The target is an ester cyclase from Chloroflexota.

Target sequence: MNAHVARTMQALKAWSAQDLESYRTLYHPDAVLYGFAPQPIDVESAMQFYRAFFAAFPDVHFETLDTVAEGDRIAMRYRVTGTHAGEFQGIPATGRAIDVQGITILHFRNGKVAERWQQLDLMSLLQQLGVVPG

Starting minibinder sequence: QSSSSSDDAEREFERMLERVAEIIRRQEERRRRREESGDDNSAAAAMDAYFAFLLLLAVYQYYLASRQ

Co-folded model of the target and the binder:
């Protein structure tokens, strides 16, 4: 197994346990993350987003579906499931289940992630929450 | 077929717009609470705005699909 893949899988176990103190150690403190906003955001802002996400989906489950690794870069396809039990991004709790996929690319430098690009299937999420008809 | 089906689609679109408008109002309230608490975070505001933009794009895409 690629060492970066192993490191990432360990961090994702922490994320799945909602342990963001451990999860954030995957990143350089100055890492830049794309796909959360039009401009890149920092690690602290991403952790704040995840805290809100966990509050909205307290039973969230994360699963890695595919991994491609080459040198210092990993591409990972993932699945996120849970129950919408709290307000998320202005959407009041619906009680609905979510089952959405996304892709993330991680670029490692000196054993930690320096840059990350992520995209979640937002249309599926909105349809599952009943915001947009299916 | 055509009249009743068209009315149903129009009502569904209107309900979606109402849901989206309410979501946007709630996002504005979240931003205001952050500012009042001294917890102003430009990244959080940008993420809210980006989500609102993507939400409006989803509505527009649904509208275009409904015209077929």
């Amino acid at each position: 197994m690629n060492a970066h893949v192993a490191r990432t899988m360990q961090a994702l176990k922490a994320w799945s346990a909602q342990d963001l103190e451990s999860y954030r150690t995957l990143y350089h403190p100055d890492a830049v993350l794309y796909g959360f906003a039009p401009q890149p955001i920092d690690v602290e802002s991403a952790m704040q987003f995840y805290r809100a996400f966990f509050a909205a989906f307290p039973d969230v489950h994360f699963e890695t579906l595919d991994t491609v690794a080459e040198g210092d870069r990993i591409a990972m396809r993932y699945r996120v499931t849970g129950t919408h039990a709290g307000e998320f991004q202005g959407i009041p709790a619906t009680g609905r289940a979510i089952d959405v996929q996304g892709i993330t690319i991680l670029h490692f430098r000196n054993g930690k992630v320096a840059e990350r690009w992520q995209q979640l299937d937002l249309m599926s999420l909105l349809q599952q929450l009943g915001v947009v008809p299916g | 077929q055509s009249s009743s089906s068209s009315d149903d689609a129009e009502r569904e679109f209107e309900r979606m717009l109402e849901r989206v408008a309410e979501i946007i109002r709630r996002q504005e309230e979240r931003r205001r609470r952050r500012e009042e608490s001294g917890d102003d975070n430009s990244a959080a505001a940008a993420m809210d705005a980006y989500f609102a933009f993507l939400l409006l794009l989803a509505v527009y895409q649904y509208y275009l699909a409904s015209r077929q």

All structures and binding outcomes here are computed predictions, with no experimental measurements behind them.

The first mutant carries R30F, in the binder's first helix, where Arg30 only grazes target Glu87, Gln89 and Gly90. The mutation has essentially no predicted effect on binding. Phe30 finds no lasting partner, and elsewhere one packing contact appears while another is lost, along with hydrogen bonds to the target's backbone. The starting design remains the parent sequence, on which the next mutant is built.

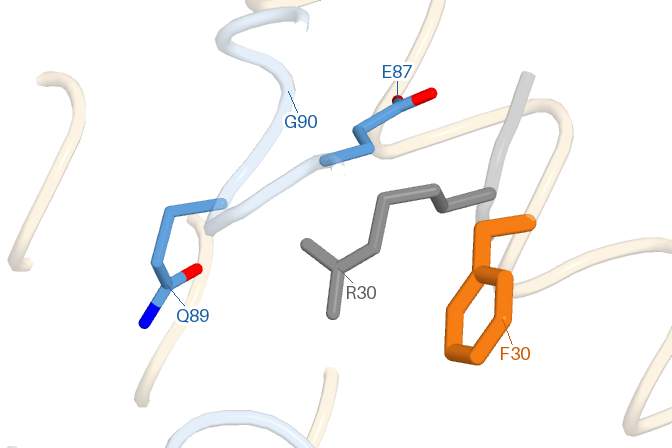
R30F near target Glu87, Gln89 and Gly90, with the old side chain in gray, the new one in orange and target residues in blue. Each close-up shows one of several predicted models, with close polar atoms joined by dashes; the text follows the consensus of the predictions, so the two can differ.

R26N shortens a first-helix arginine that lies against Gly90 and Pro92 in a target loop. The change is predicted to help binding. Asn26 gives up Pro92 but stays against Gly90 and hydrogen-bonds to its backbone. Glycine leaves its backbone accessible, and a short amide probably engages it more precisely than a long, flexible arginine. R26N joins the parent sequence.

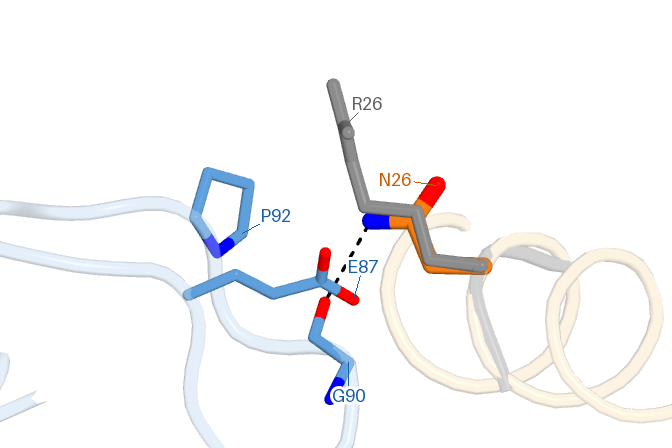
R26N beside target Glu87, Gly90 and Pro92.

Y50F removes the hydroxyl from a second-helix tyrosine that rests on target Phe36, Ala37 and Pro38. The model reports unaltered binding. Phe50 keeps the same partners, suggesting that the ring does the work. The parent sequence retains Tyr50.

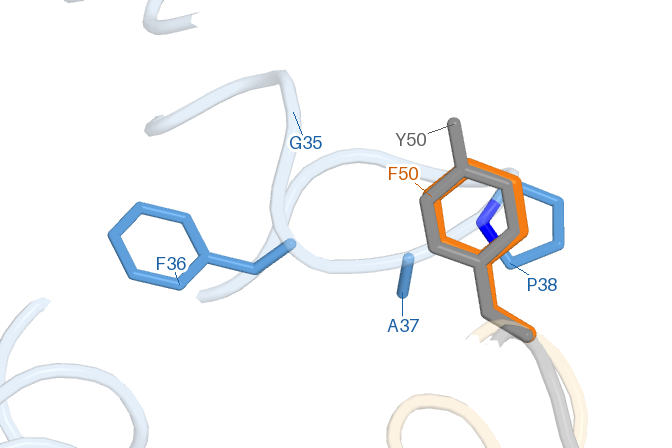
Y50F with target Gly35, Phe36, Ala37 and Pro38.

I23V trims a first-helix isoleucine that touches target Gly90, Ile91 and Val131. No real effect on binding is predicted. Val23 no longer reaches Val131, but binder Leu55 picks up that contact amid other shifts, which may compensate. Ile23 stays.

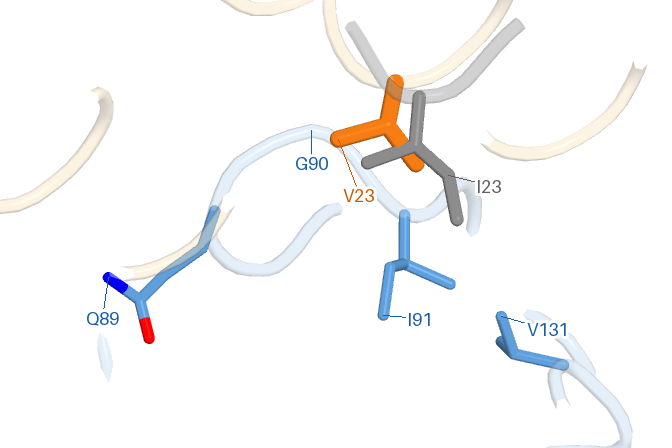
I23V among target Gln89, Gly90, Ile91 and Val131.

F51A removes a second-helix ring that sits against target Gln89 and Ile91. The change is predicted to hurt binding badly. Ala51 scarcely reaches Gln89, and binder Arg30 loses its hydrogen bond to that residue. A methyl group probably leaves a gap where the ring covered nonpolar surface, and the parent sequence keeps Phe51.

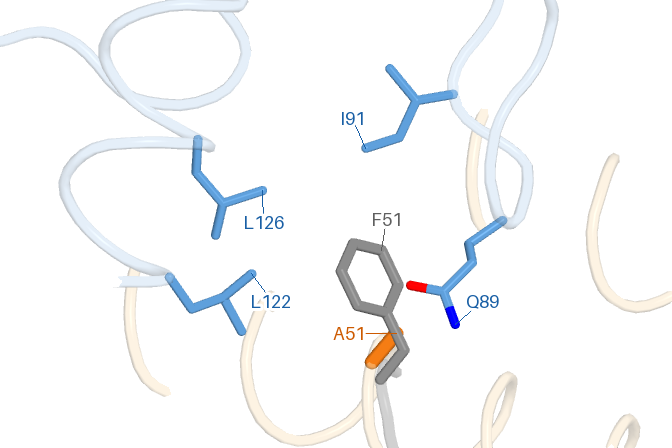
F51A with target Gln89, Ile91, Leu122 and Leu126.

D48M replaces a second-helix aspartate that only brushes target Gln89. Modelled binding is about the same. Met48 is just as peripheral, which likely explains the indifference, while binder Arg30 trades its hydrogen bond with Gln89 for a salt bridge to target Glu87. The mutation is not kept.

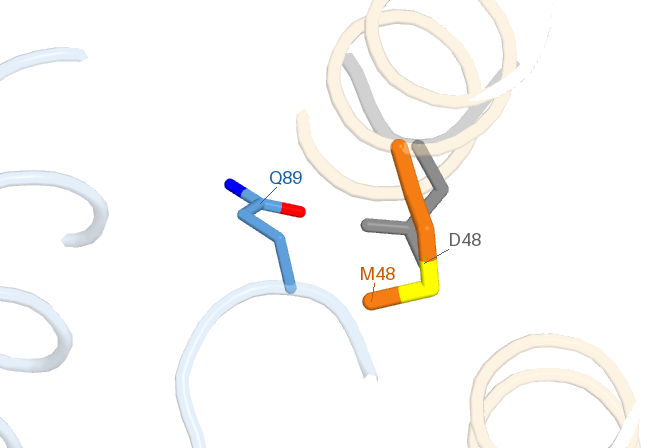
D48M near target Gln89.

E12R reverses the charge of a first-helix residue lying against target Pro133. The prediction shows no appreciable effect. Arg12 rests on the same proline, so this contact seems insensitive to charge. Glu12 remains.

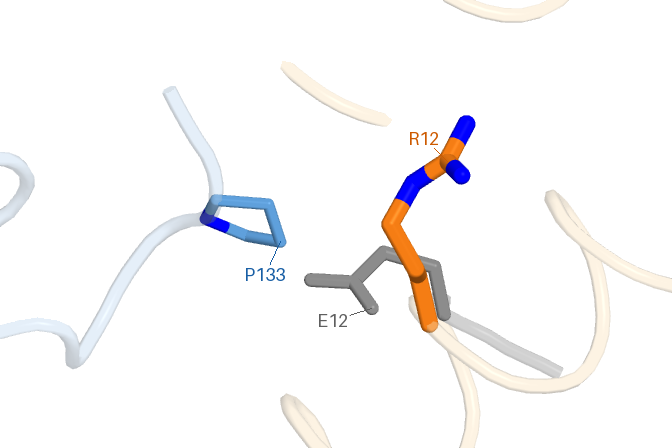
E12R beside target Pro133.

A58W puts tryptophan in place of a second-helix alanine that contacts target Met123. The change is expected to hurt binding. Trp58 still has only Met123 as a partner. Some packing is gained elsewhere, but binder Tyr62 loses target Val132, and binder Arg30 loses its hydrogen bond to target Gln89. The broad indole may be too bulky to fit without shifting its neighbors, and the mutation is dropped.

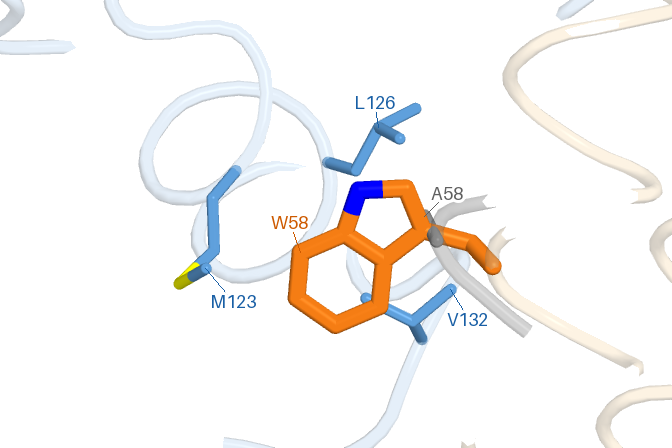
A58W with target Met123, Leu126 and Val132.

M47F changes a second-helix methionine nestled against target Phe36 and Phe49. The model reports impaired binding. Phe47 keeps both partners and adds target Ala37, Ile41 and Ser45, yet binder Arg30 and Tyr62 again lose their holds on target Gln89 and Val132. A rigid ring may gain local contact at the expense of the wider fit. Met47 stays.

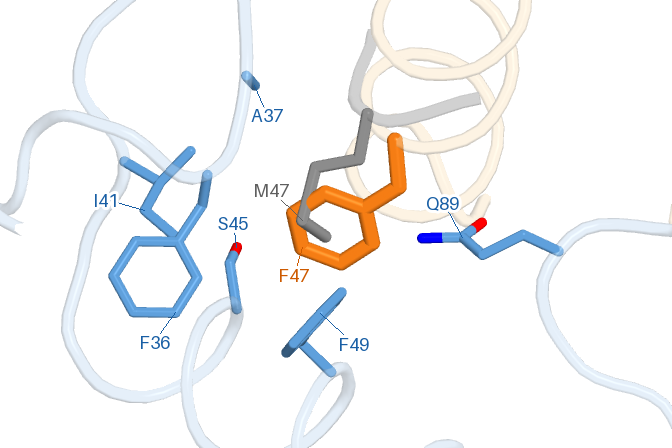
M47F among target Phe36, Ala37, Ile41, Ser45, Phe49 and Gln89.

Q27I replaces a first-helix glutamine that lies against target Gln89 and hydrogen-bonds to its backbone. The predicted effect is favorable. Ile27 only skims target Gln89 and Gly90, and binder Arg30 also loses its bond to Gln89, so the contacts do not explain the gain. The parent sequence now carries R26N/Q27I.

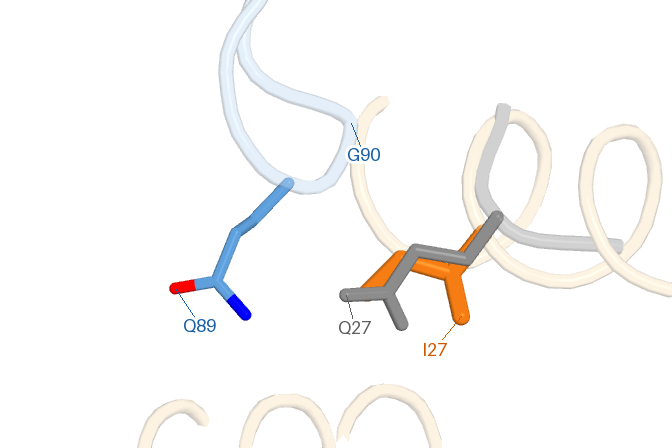
Q27I beside target Gln89 and Gly90.

A58I returns to the binder alanine facing target Met123, this time with a branched aliphatic side chain. The change is predicted to help binding. Ile58 touches both Leu122 and Met123 on the target helix. Binder Phe51 also gains target Leu122 and Leu126, and binder Tyr62 forms a hydrogen bond with target Gln127. Isoleucine appears to fill space that alanine leaves empty without the bulk of tryptophan. The parent sequence becomes R26N/Q27I/A58I.

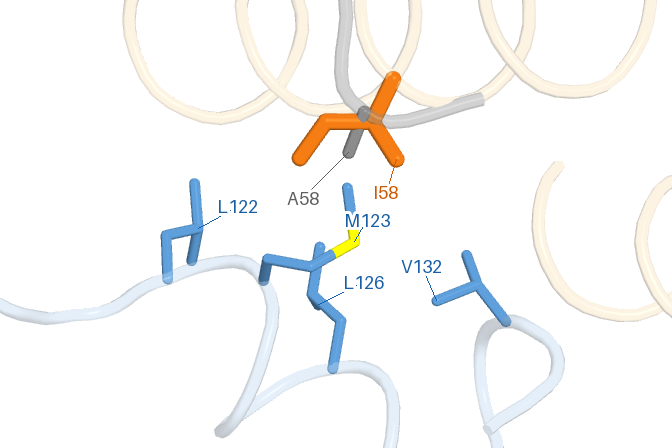
A58I with target Leu122, Met123, Leu126 and Val132.

A43S adds a hydroxyl to a second-helix alanine in marginal contact with target Ile41 and Ser45. Computed binding is essentially unaltered. Ser43 hydrogen-bonds to Ser45, but that bond may do little more than replace those both serines would make with water. The mutation is set aside.

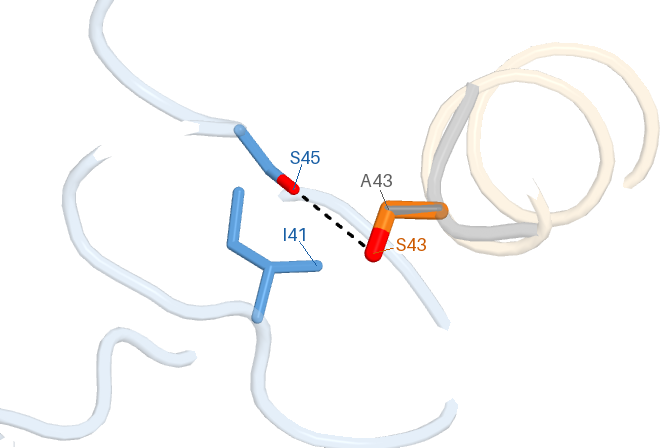
A43S near target Ile41 and Ser45.

M47W enlarges the binder methionine that now contacts target Phe36, Ile41 and Phe49. The predicted effect is strongly unfavorable. Trp47 keeps Phe49 but abandons Phe36 and Ile41, instead touching and hydrogen-bonding to target Gln89. Along the same helix, binder Tyr50 loses target Phe36, and binder Leu54 and Ile58 both lose target Leu122. The indole probably pushes the helix out of its hydrophobic seat, so Met47 is retained.

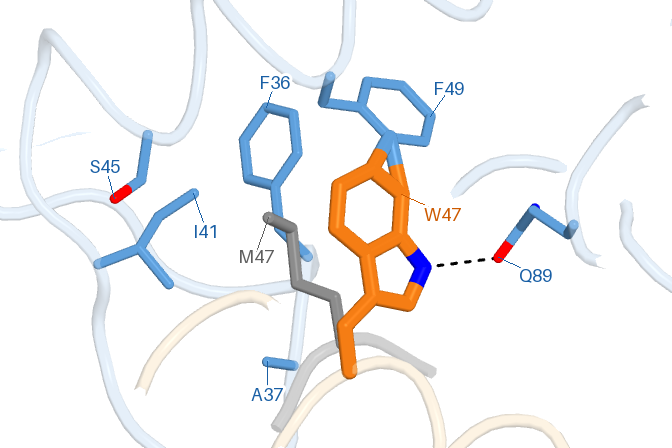
M47W among target Phe36, Ala37, Ile41, Ser45, Phe49 and Gln89.

R19K alters a first-helix arginine that lies along target Gly130 and Val131 and hydrogen-bonds to the backbone of each. The change is neutral for predicted binding. Lys19 keeps only the bond to Gly130, which suggests that the arginine's other contacts add little. The parent sequence is unchanged.

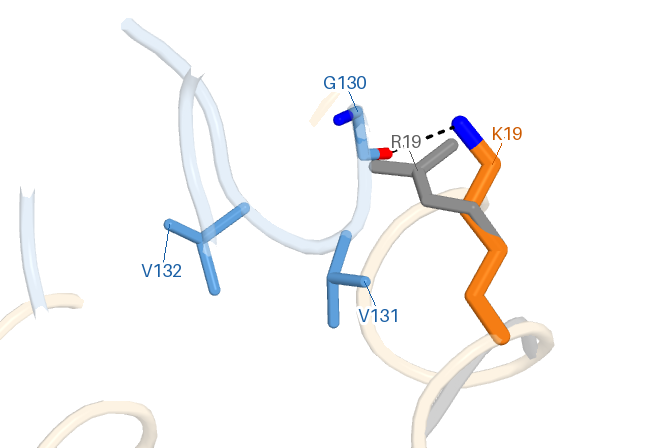
R19K beside target Gly130, Val131 and Val132.

R19I swaps that same arginine, with its bonds to target Gly130 and Val131, for a nonpolar residue. The model again shows about the same binding. Ile19 rests on Val131, and binder Glu22 gains contact with target Pro92. The hydrogen bonds at this position seem dispensable, or at least replaceable by packing. Arg19 stays.

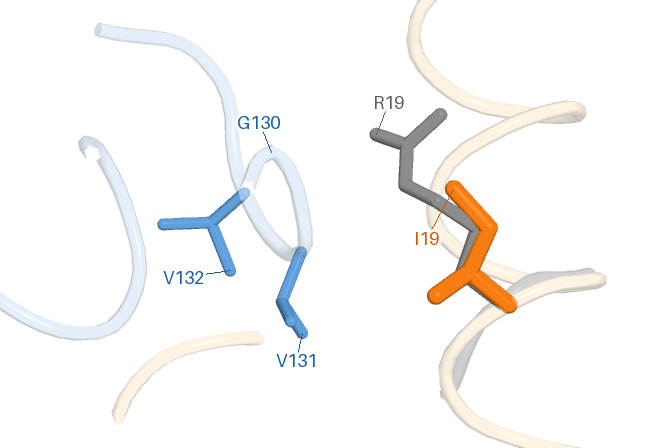
R19I beside target Gly130, Val131 and Val132.

L55I moves the branch point of a second-helix leucine that leans on target Leu126. It has no notable predicted effect. Ile55 holds the same contact, although binder Phe51 loses its own with Leu126. Either isomer apparently serves, and Leu55 is kept.

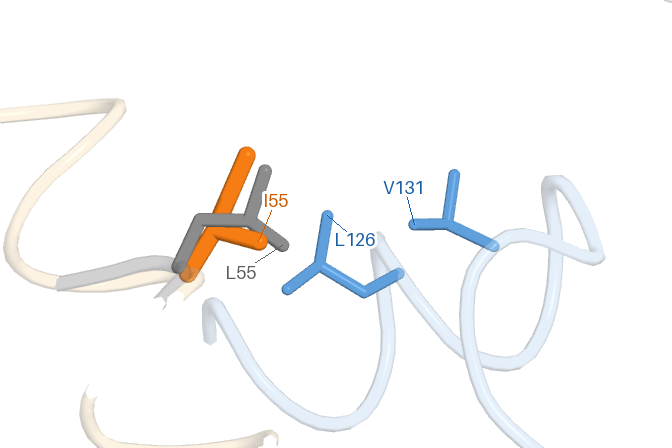
L55I with target Leu126 and Val131.

M47F is tried again, now on a parent sequence that includes Q27I/A58I and whose Met47 touches target Phe36, Ile41 and Phe49. Here the change is predicted to be neutral. Phe47 adds target Ala37 and Ser45, its backbone hydrogen-bonds to target Gln89, and nothing is lost elsewhere. The intervening mutations may help the interface accommodate the ring, though their roles cannot be separated. Met47 remains.

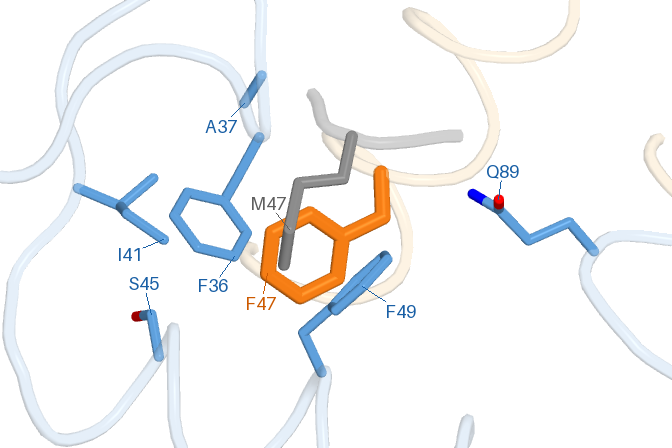
M47F with target Phe36, Ala37, Ile41, Ser45, Phe49 and Gln89.

I23Q puts a polar amide where binder Ile23 meets target Gly90, Ile91 and Val131. The model reports severely impaired binding. Gln23 keeps Gly90 and Ile91 and hydrogen-bonds to the backbone of target Gln89, but it loses Val131, while binder Phe51 comes away from target Ile91 and Leu126. Since valine also lost Val131 and was tolerated, the likelier cause is a polar group disturbing the hydrophobic cluster around Phe51. The mutation is discarded.

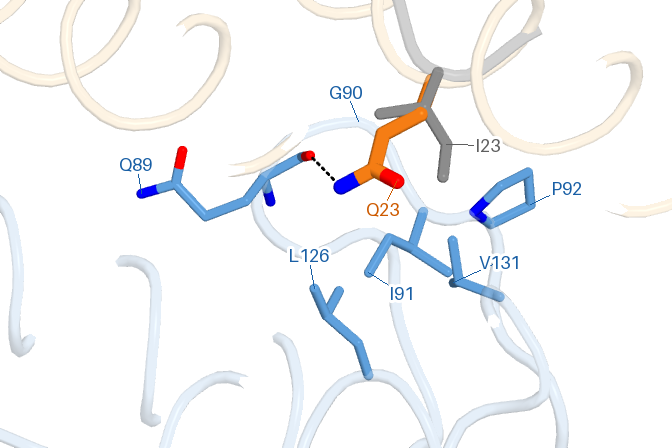
I23Q among target Gln89, Gly90, Ile91, Pro92, Leu126 and Val131.

The best design overall is R26N/Q27I/A58I. It is predicted to bind far better than the starting minibinder, and its interface is modelled with confidence.

Final sequence: QSSSSSDDAEREFERMLERVAEIIRNIEERRRRREESGDDNSAAAAMDAYFAFLLLLIVYQYYLASRQ

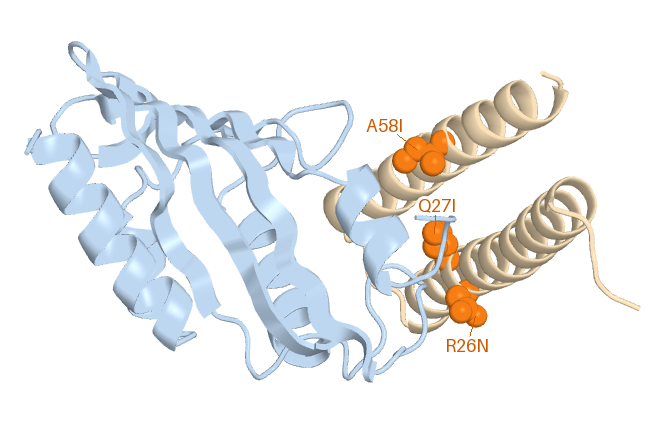
The final complex, with the target in pale blue, the binder in pale orange and the side chains changed by R26N/Q27I/A58I as orange spheres.

Against this target, the predictions favor a closely fitted hydrophobic center. Binder Phe51 and Ile23 appear to carry it, together covering target Ile91, Leu122, Leu126 and Val131. Position 51 does far better with its aromatic ring than with alanine, and position 23 needs a nonpolar side chain such as isoleucine or valine. Position 58 favors a medium-sized isoleucine against target Leu122 and Met123. At position 47, flexible methionine is the safest match for target Phe36, Ile41 and Phe49, with phenylalanine at best neutral.

Beside target Gln89 and Gly90, the predictions favor asparagine at binder position 26, where it reaches the loop's backbone, and isoleucine at 27, for reasons that remain unclear. Binder positions 50 and 55 accept close substitutes, while 12, 19, 30, 43 and 48 are indifferent to the mutations tried. The models argue against tryptophan at 47 or 58, removal of the ring at 51 and a polar amide at 23, and more generally against gaining a hydrogen bond at the cost of the central packing.